Student: This site mixes exposed tryptophans and aliphatic side chains with arginines and other polar groups. How does a binder cover the greasy parts while giving the charges suitable partners?

Tutor: That is the problem posed by our target, a bacterial protein annotated as a putative auto-transporter adhesin head GIN domain-containing protein. All structures and binding effects here come from computation, not measurement.

Student: The target sequence is: MELVSDTTNKIEIVCGEKLFEDIEIAIKDGILSLDHHLTAKWSRNYSKIILRLHSKPFERINIRKPAKVFNSDVYKGNSFSLIDWGKFSEVDLTLNVEYCLIAMSSDNFGQFKIKGKAVSANLWGWGSANVRADSLITENCEVLHRGMGDVYVKAQNHLKVDMQFTGNIFYSGNPSEITIVQRLGTGNIYKLN

The starting 63-residue minibinder is: MELVFPEKSKGVESYLNVVKNMGIDADKKYDPDEKEYIVTFSDDLDEETKDELRFLYGFLINQ

Backbone model:
């Protein structure tokens, strides 16, 4: 799904209408929810189904089933959240926000690329998801890591980490303060140069 | 409104950090008998805000 930040309030479809009938889009109070009933055979082809959703930026995006979600323009706003239950979703977002939350389910194997800037960011990382947020310039970043995947972040002021399983955290920037809330598993924190 | 975090869930601090970043005041108390954290919010919060707080709580506690 391609997110286009404009005022036309329209959906463009690049697939057959029959496939679109299996896709559910709900928009309420700045919250976008994406779900679908595509079979495993059709799930491999969902990346070839292009939905262009023309709207002002959402405050929250819920991905209920596997999908590829990206924006064409920088997503500007005060706060933004993305919650993914889609198991193997592909997320590629560019943000310019005061605050963001990126979170995924415990059975997640998805790929998350988050870029741009945020004053404060929270990452709730579970499963075996790969989270590439090292191109998201943050002042303050907190990572709750309960998974096996690698999490990459960039923090300029404060990095707070809560590590509860085996996955590693890789950080860049020169944070003035690093706080380790918990380290209950075998995962490590590494500075990238 | 009150939300209950079993001590063993180990998510209350991250939840409170998200809530703080949302600009929302919360109080935390520990119940040593039940081994639970009780997070309390003002009843003056609008229902949409309370629904968001419950949504994030439900997501976190079930993972």
């Amino acid at each position: 799904m391609e997110l286009v930040s404009d005022t036309t309030n329209k959906i463009e479809i690049v697939c057959g209408e029959k496939l679109f009938e299996d896709i559910e889009i709900a928009i309420k109070d700045g919250i976008l929810s994406l779900d679908h009933h595509l079979t495993a055979k059709w799930s491999r082809n969902y990346s070839k189904i292009i939905l262009r959703l023309h709207s002002k930026p959402f405050e929250r995006i819920n991905i209920r089933k596997p999908a590829k979600v990206f924006n064409s323009d920088v997503y500007k706003g005060n706060s933004f959240s993305l919650i993914d239950w889609g198991k193997f979703s592909e997320v590629d977002l560019t943000l310019n926000v005061e605050y963001c939350l990126i979170a995924m389910s415990s059975d997640n194997f998805g790929q998350f690329k988050i870029k741009g800037k945020a004053v404060s960011a929270n990452l709730w990382g579970w499963g075996s998801a790969n989270v590439r947020a090292d191109s998201l310039i943050t002042e303050n970043c907190e990572v709750l890591h309960r998974g096996m995947g690698d999490v990459y972040v960039k923090a300029q002021n404060h990095l707070k980490v809560d590590m509860q399983f085996t996955g590693n955290i890789f950080y860049s920037g020169n944070p003035s303060e690093i706080t380790i809330v918990q380290r209950l598993g075998t995962g490590n924190i590494y500075k990238l140069n | 409104m009150e939300l209950v975090f079993p001590e063993k869930s180990k998510g209350v601090e991250s939840y409170l950090n998200v809530v703080k970043n949302m600009g929302i005041d919360a109080d935390k108390k520990y119940d040593p008998d039940e081994k639970e954290y009780i997070v309390t919010f003002s009843d003056d919060l609008d229902e949409e805000t309370k629904d968001e707080l419950r949504f994030l709580y439900g997501f976190l506690i079930n993972q």

Binder F59, on helix 2, lies against the target's I83, W85, A103, M104, S105, W124 and W126. Is F59→H predicted to improve binding, or is it a liability?

Tutor: It improves predicted binding and becomes the working design. H59 keeps both W124 and W126, and hydrogen-bonds to the M104 backbone and, through its own backbone, to R146. The pose shifts: binder S9 and K10 lose backbone hydrogen bonds, while binder E48 reaches target S33, N62 and R64. A ring that can both pack and hydrogen-bond probably suits this spot, though the shift may contribute too.

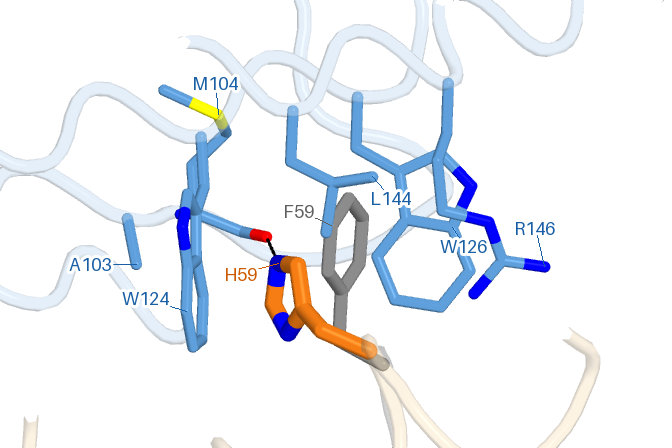
F59→H near target M104, W124, W126 and R146, with the old binder laid onto the new pose, the old side chain gray, the new one orange and target residues blue. Throughout, dashed lines are the polar contacts of just the one model drawn; the description keeps to bonds found in a majority of the models.

Student: Next door, binder G58 makes a backbone hydrogen bond to target R146. What happens to predicted affinity with G58→D?

Tutor: It holds about steady, so we keep glycine. The aspartate only grazes target W126 and R146, forming no salt bridge. Binder N62's backbone now bonds to R146, perhaps compensating.

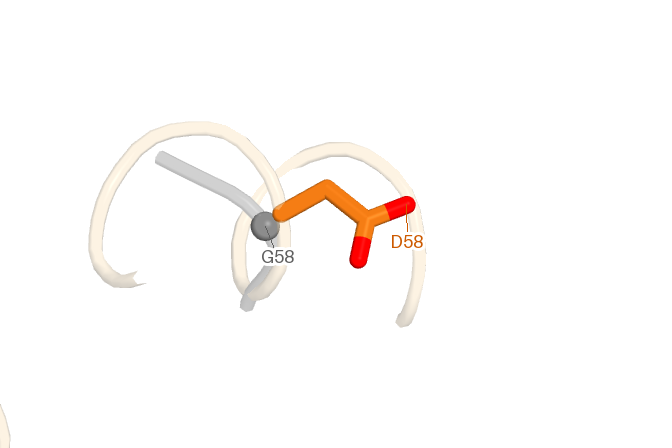
G58→D, with no target residue near enough to draw.

Student: Binder D51, on helix 2, rests on target W85. What does D51→Q do to expected affinity?

Tutor: It leaves it much the same, and D51 stays. Glutamine keeps the W85 contact and hydrogen-bonds to target R64, apparently adding little.

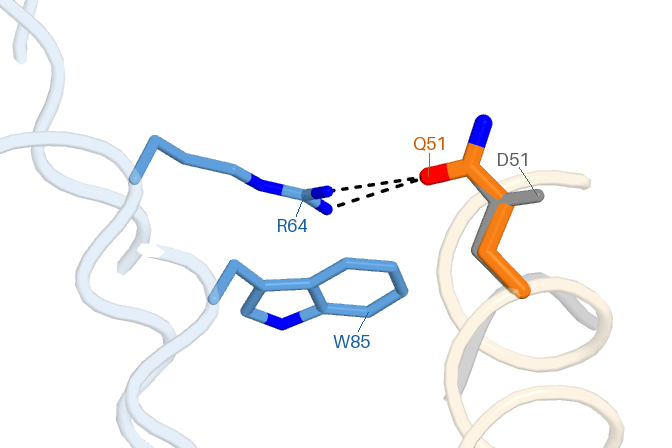
D51→Q beside target R64 and W85.

Student: Earlier in that helix, E48 hydrogen-bonds to target S33 and N62 and forms a salt bridge with R64. Which way does modelled binding move with E48→Y?

Tutor: Neither way appreciably, so E48 remains. Tyrosine gives up all three interactions and just brushes target A26. They may be worth less than they look, since water competes for exposed polar groups.

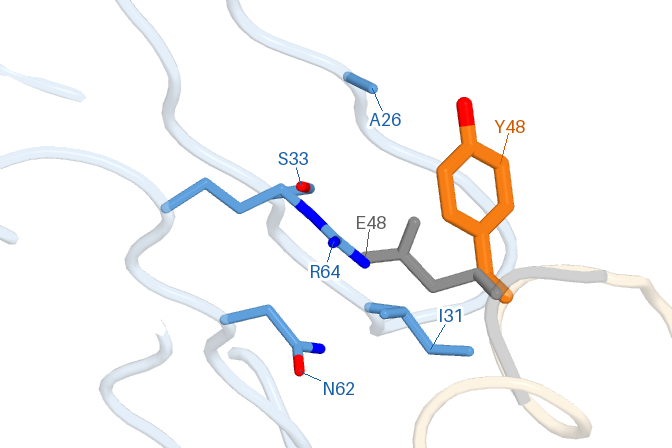
E48→Y near target A26, S33, N62 and R64.

Student: Binder S14, on helix 1, hydrogen-bonds to target E142. On helix 2, E52 pairs with target R60, hydrogen-bonds to N62 and touches I83, while F55 covers I83, W85, M104 and S105. Does S14→D + E52→G + F55→V help or hurt predicted binding?

Tutor: It hurts greatly and is dropped. No reliable pose emerges, so new contacts are unknown. Aspartate could repel E142, glycine removes a salt bridge and can loosen a helix, and valine covers less surface. We cannot separate these effects.

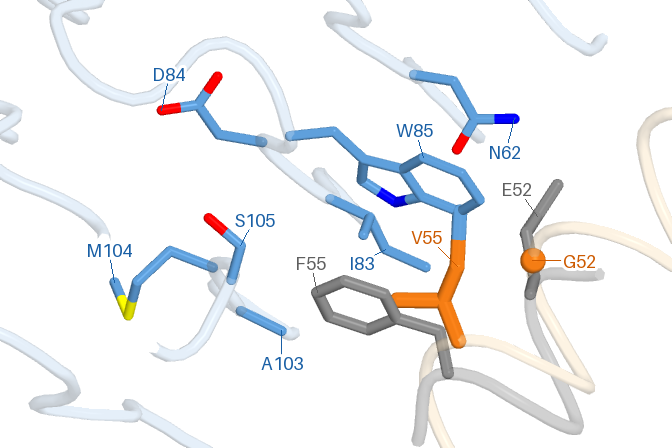
F55→V + E52→G, with target N62, I83, W85, M104 and S105.

Student: Take E48 by target R64, D51 on W85, and F55 on the I83 patch. What becomes of computed affinity with E48→D + D51→Y + F55→L?

Tutor: It hardly changes, and the working design stands. D48 retains the salt bridge without the hydrogen bonds, Y51 skims R64 and W85, and L55 touches the same four residues as phenylalanine. That suggests position 55 need not be aromatic.

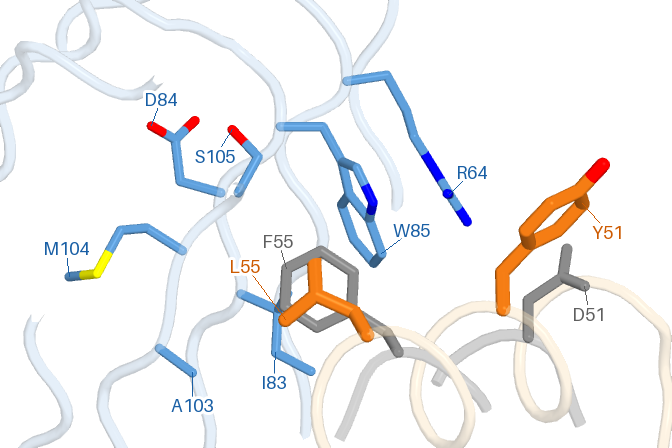
F55→L + D51→Y, with target R64, I83, W85, M104 and S105.

Student: Binder loop residues E34 and Q63 have no lasting target contact, and binder N62, on helix 2, grazes R146. What does E34→R + N62→T + Q63→R do to predicted affinity?

Tutor: Essentially nothing, so none is kept. No replacement makes steady contact, which probably explains the indifference.

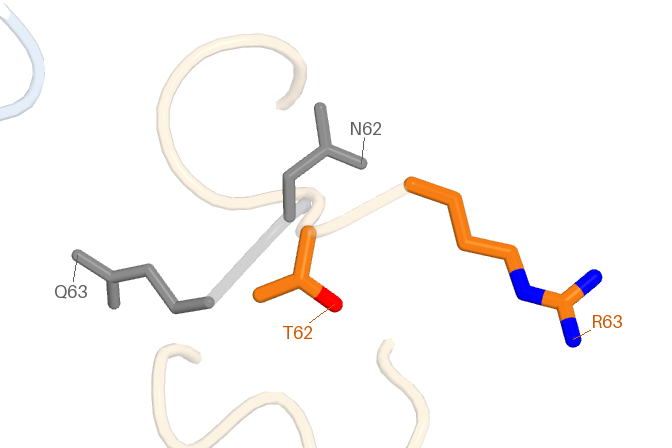
Q63→R + N62→T, with the old binder laid onto the new pose and no target residue within drawing range.

Student: Binder A26 is another loop residue without steady contact. In which direction does A26→G + E34→R + Q63→R take modelled binding?

Tutor: It stays about level, and again we keep none. G26 and R34 remain unengaged, and R63 merely brushes target R146 and Q164. Binder D51 gains a salt bridge to R64 without evident benefit.

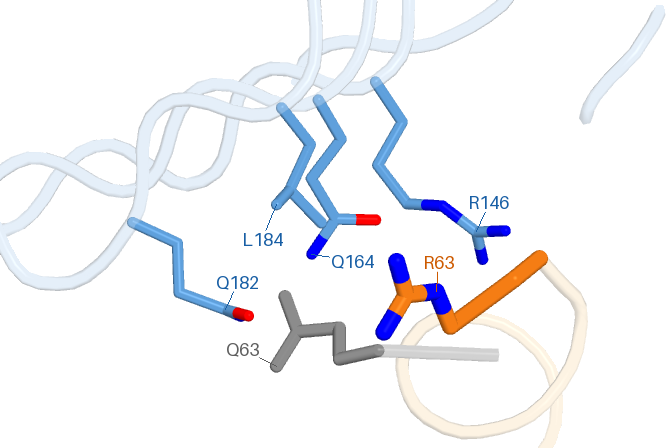
Q63→R near target R146, Q164, Q182 and L184, with the old binder laid onto the new pose.

Student: Binder N21, on helix 1, lies against target Y99, loop residue I24 grazes R60, and D51 rests on W85. Is N21→S + I24→V + D51→G a predicted gain or a liability?

Tutor: A liability, so it is set aside. S21 keeps Y99 and makes a backbone hydrogen bond to target S79, but V24 loses contact and G51 scarcely reaches W85. Thinner packing or a less stable helix could be responsible, though no mutation is isolated.

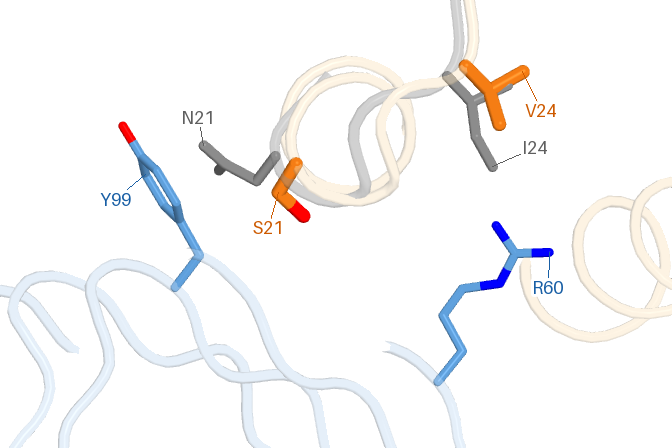
N21→S + I24→V beside target R60 and Y99.

Student: Binder E52 has its salt bridge to target R60, alongside N62 and I83. What happens to expected affinity with E52→Q?

Tutor: It falls, so glutamate stays. Glutamine packs against the same residues and hydrogen-bonds to target N62, S81 and the I61 backbone, but the salt bridge is gone. Since the two side chains are so similar in shape, the charge probably matters.

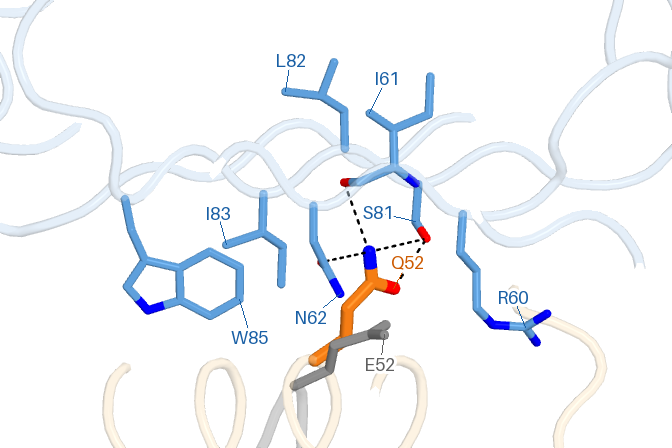
E52→Q among target R60, I61, N62, S81 and I83.

Student: Binder L3, on strand 1, has no steady contact. On helix 2, L60 leans on target W124 and N62 grazes R146. What does L3→F + L60→A + N62→S do to computed affinity?

Tutor: It raises it, making this the working design. F3 remains unengaged and A60 hardly touches W124, but S62 nestles against target R146 and hydrogen-bonds to both R146 and Q164. Binder F55 also reaches A103, Q63 reaches L144 and D51 pairs with R64, while H59 loses its R146 bond. Smaller side chains may let the helix end settle closer, but the credit belongs to the set.

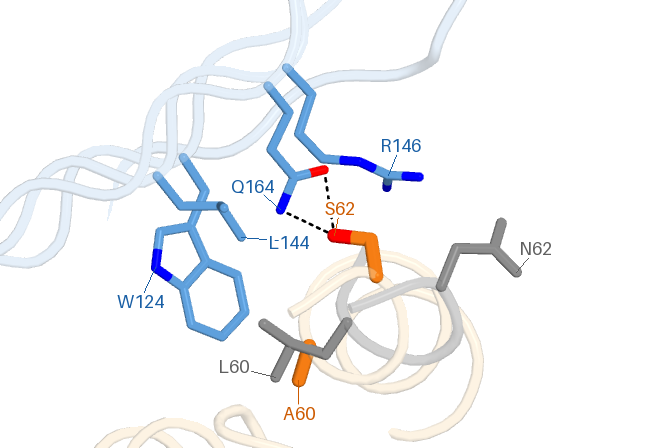
N62→S + L60→A, with target W124, L144, R146 and Q164.

Student: Binder E48 and D51 now both pair with target R64, and E52 with R60. Which way does predicted binding go with E48→G + D51→G + E52→R?

Tutor: Sharply downward, with no trustworthy pose, so we discard it. Three acids facing arginines disappear, two glycines enter the helix, and a positive charge lands by R60. All could plausibly contribute.

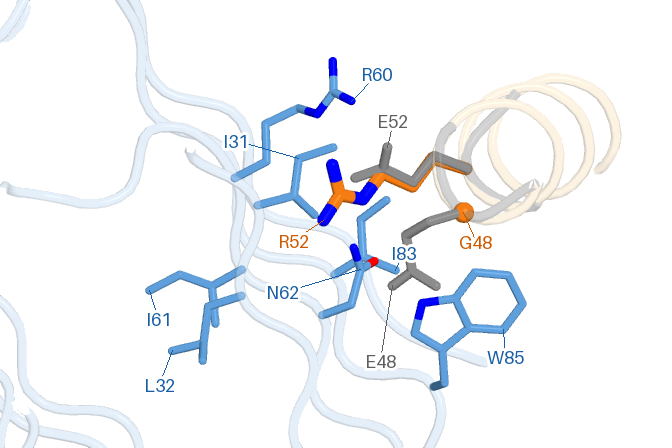
E52→R + E48→G, laid onto the earlier design's pose near target I31, R60, N62 and I83.

Student: Binder M22, on helix 1, packs against target R60. Does M22→D improve modelled binding or impair it?

Tutor: It impairs it, and methionine stays. D22 still touches R60 and hydrogen-bonds to target S81, but forms no salt bridge, while binder K10 loses contact with Q182. The likely cost is shielding a charge from water without pairing it.

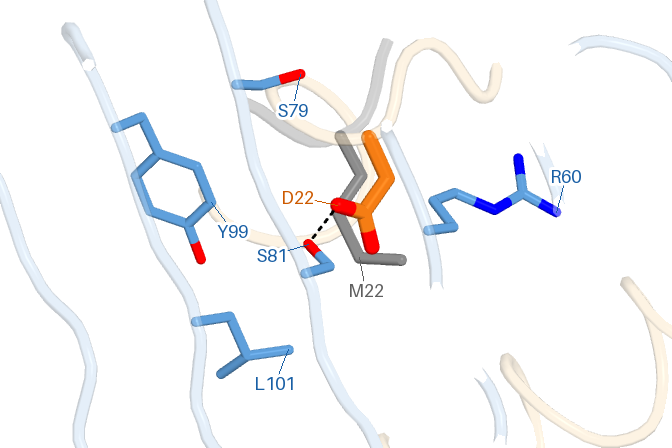
M22→D near target R60, S81, Y99 and L101.

Student: Binder S14 bonds to target E142, N21 touches Y99 and bonds to S79 through its backbone, and A60 skims W124. What happens to predicted affinity with S14→D + N21→D + A60→L?

Tutor: It drops steeply, leaving no dependable pose, so none is kept. Leucine at 60 was tolerated earlier, which points toward the aspartates. S14→D appears in two collapsed designs, consistent with repulsion from E142, but never alone.

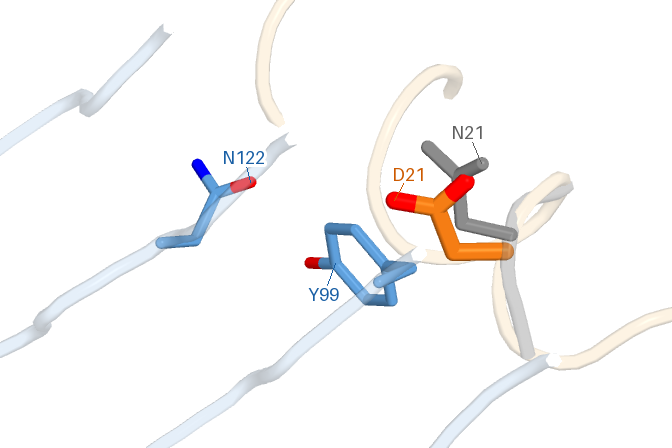
N21→D, laid onto the earlier design's pose beside target Y99 and N122.

Student: In this working design, E52 still pairs with target R60 and contacts N62 and I83. What does E52→Q do to expected affinity here?

Tutor: It reduces it again, so E52 remains. Glutamine preserves the packing and hydrogen-bonds to target R60 and N62. Even a direct neutral bond to the arginine seems a poor substitute for the salt bridge.

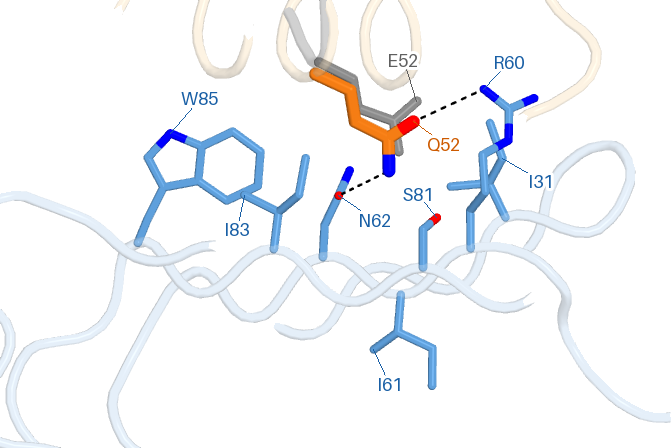
E52→Q with target R60, N62, S81 and I83.

Student: Which design comes out best overall?

Tutor: The one carrying L3→F + F59→H + L60→A + N62→S. Its interface is confidently modelled, and its predicted binding is far better than the starting design's.

Its sequence is: MEFVFPEKSKGVESYLNVVKNMGIDADKKYDPDEKEYIVTFSDDLDEETKDELRFLYGHAISQ

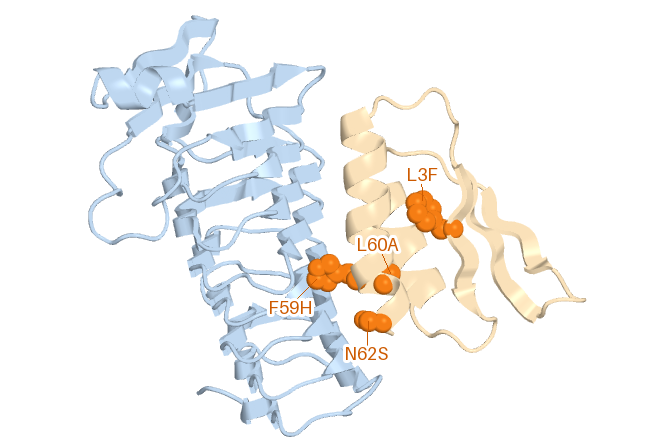
The final complex, target pale blue and binder pale orange, with side chains that differ from the start as orange spheres.

Student: So what does this target want from a binder?

Tutor: The predictions favor an interface carried mainly by helix 2. They prefer glutamate at binder position 52, facing target R60, and histidine over phenylalanine at 59, between the M104 backbone and W124 and W126. Position 55 seems suited to a sizeable hydrophobe, phenylalanine or leucine, over I83 and W85. Serine at 62, bonding to R146 and Q164, is favored in combination with A60 and F3. Binder V18 and L56 cover target L101 and W124, though neither is varied here.

On helix 1, the predictions favor methionine over aspartate at 22 and, less certainly, keeping S14 and N21 uncharged. Positions 48, 51 and 58 tolerate some substitution, and arginines at 34 and 63 bring no evident gain. They argue against removing the charge at 52 and, more tentatively, against putting an acid opposite target E142 or trading helix 2's contacting side chains for glycine.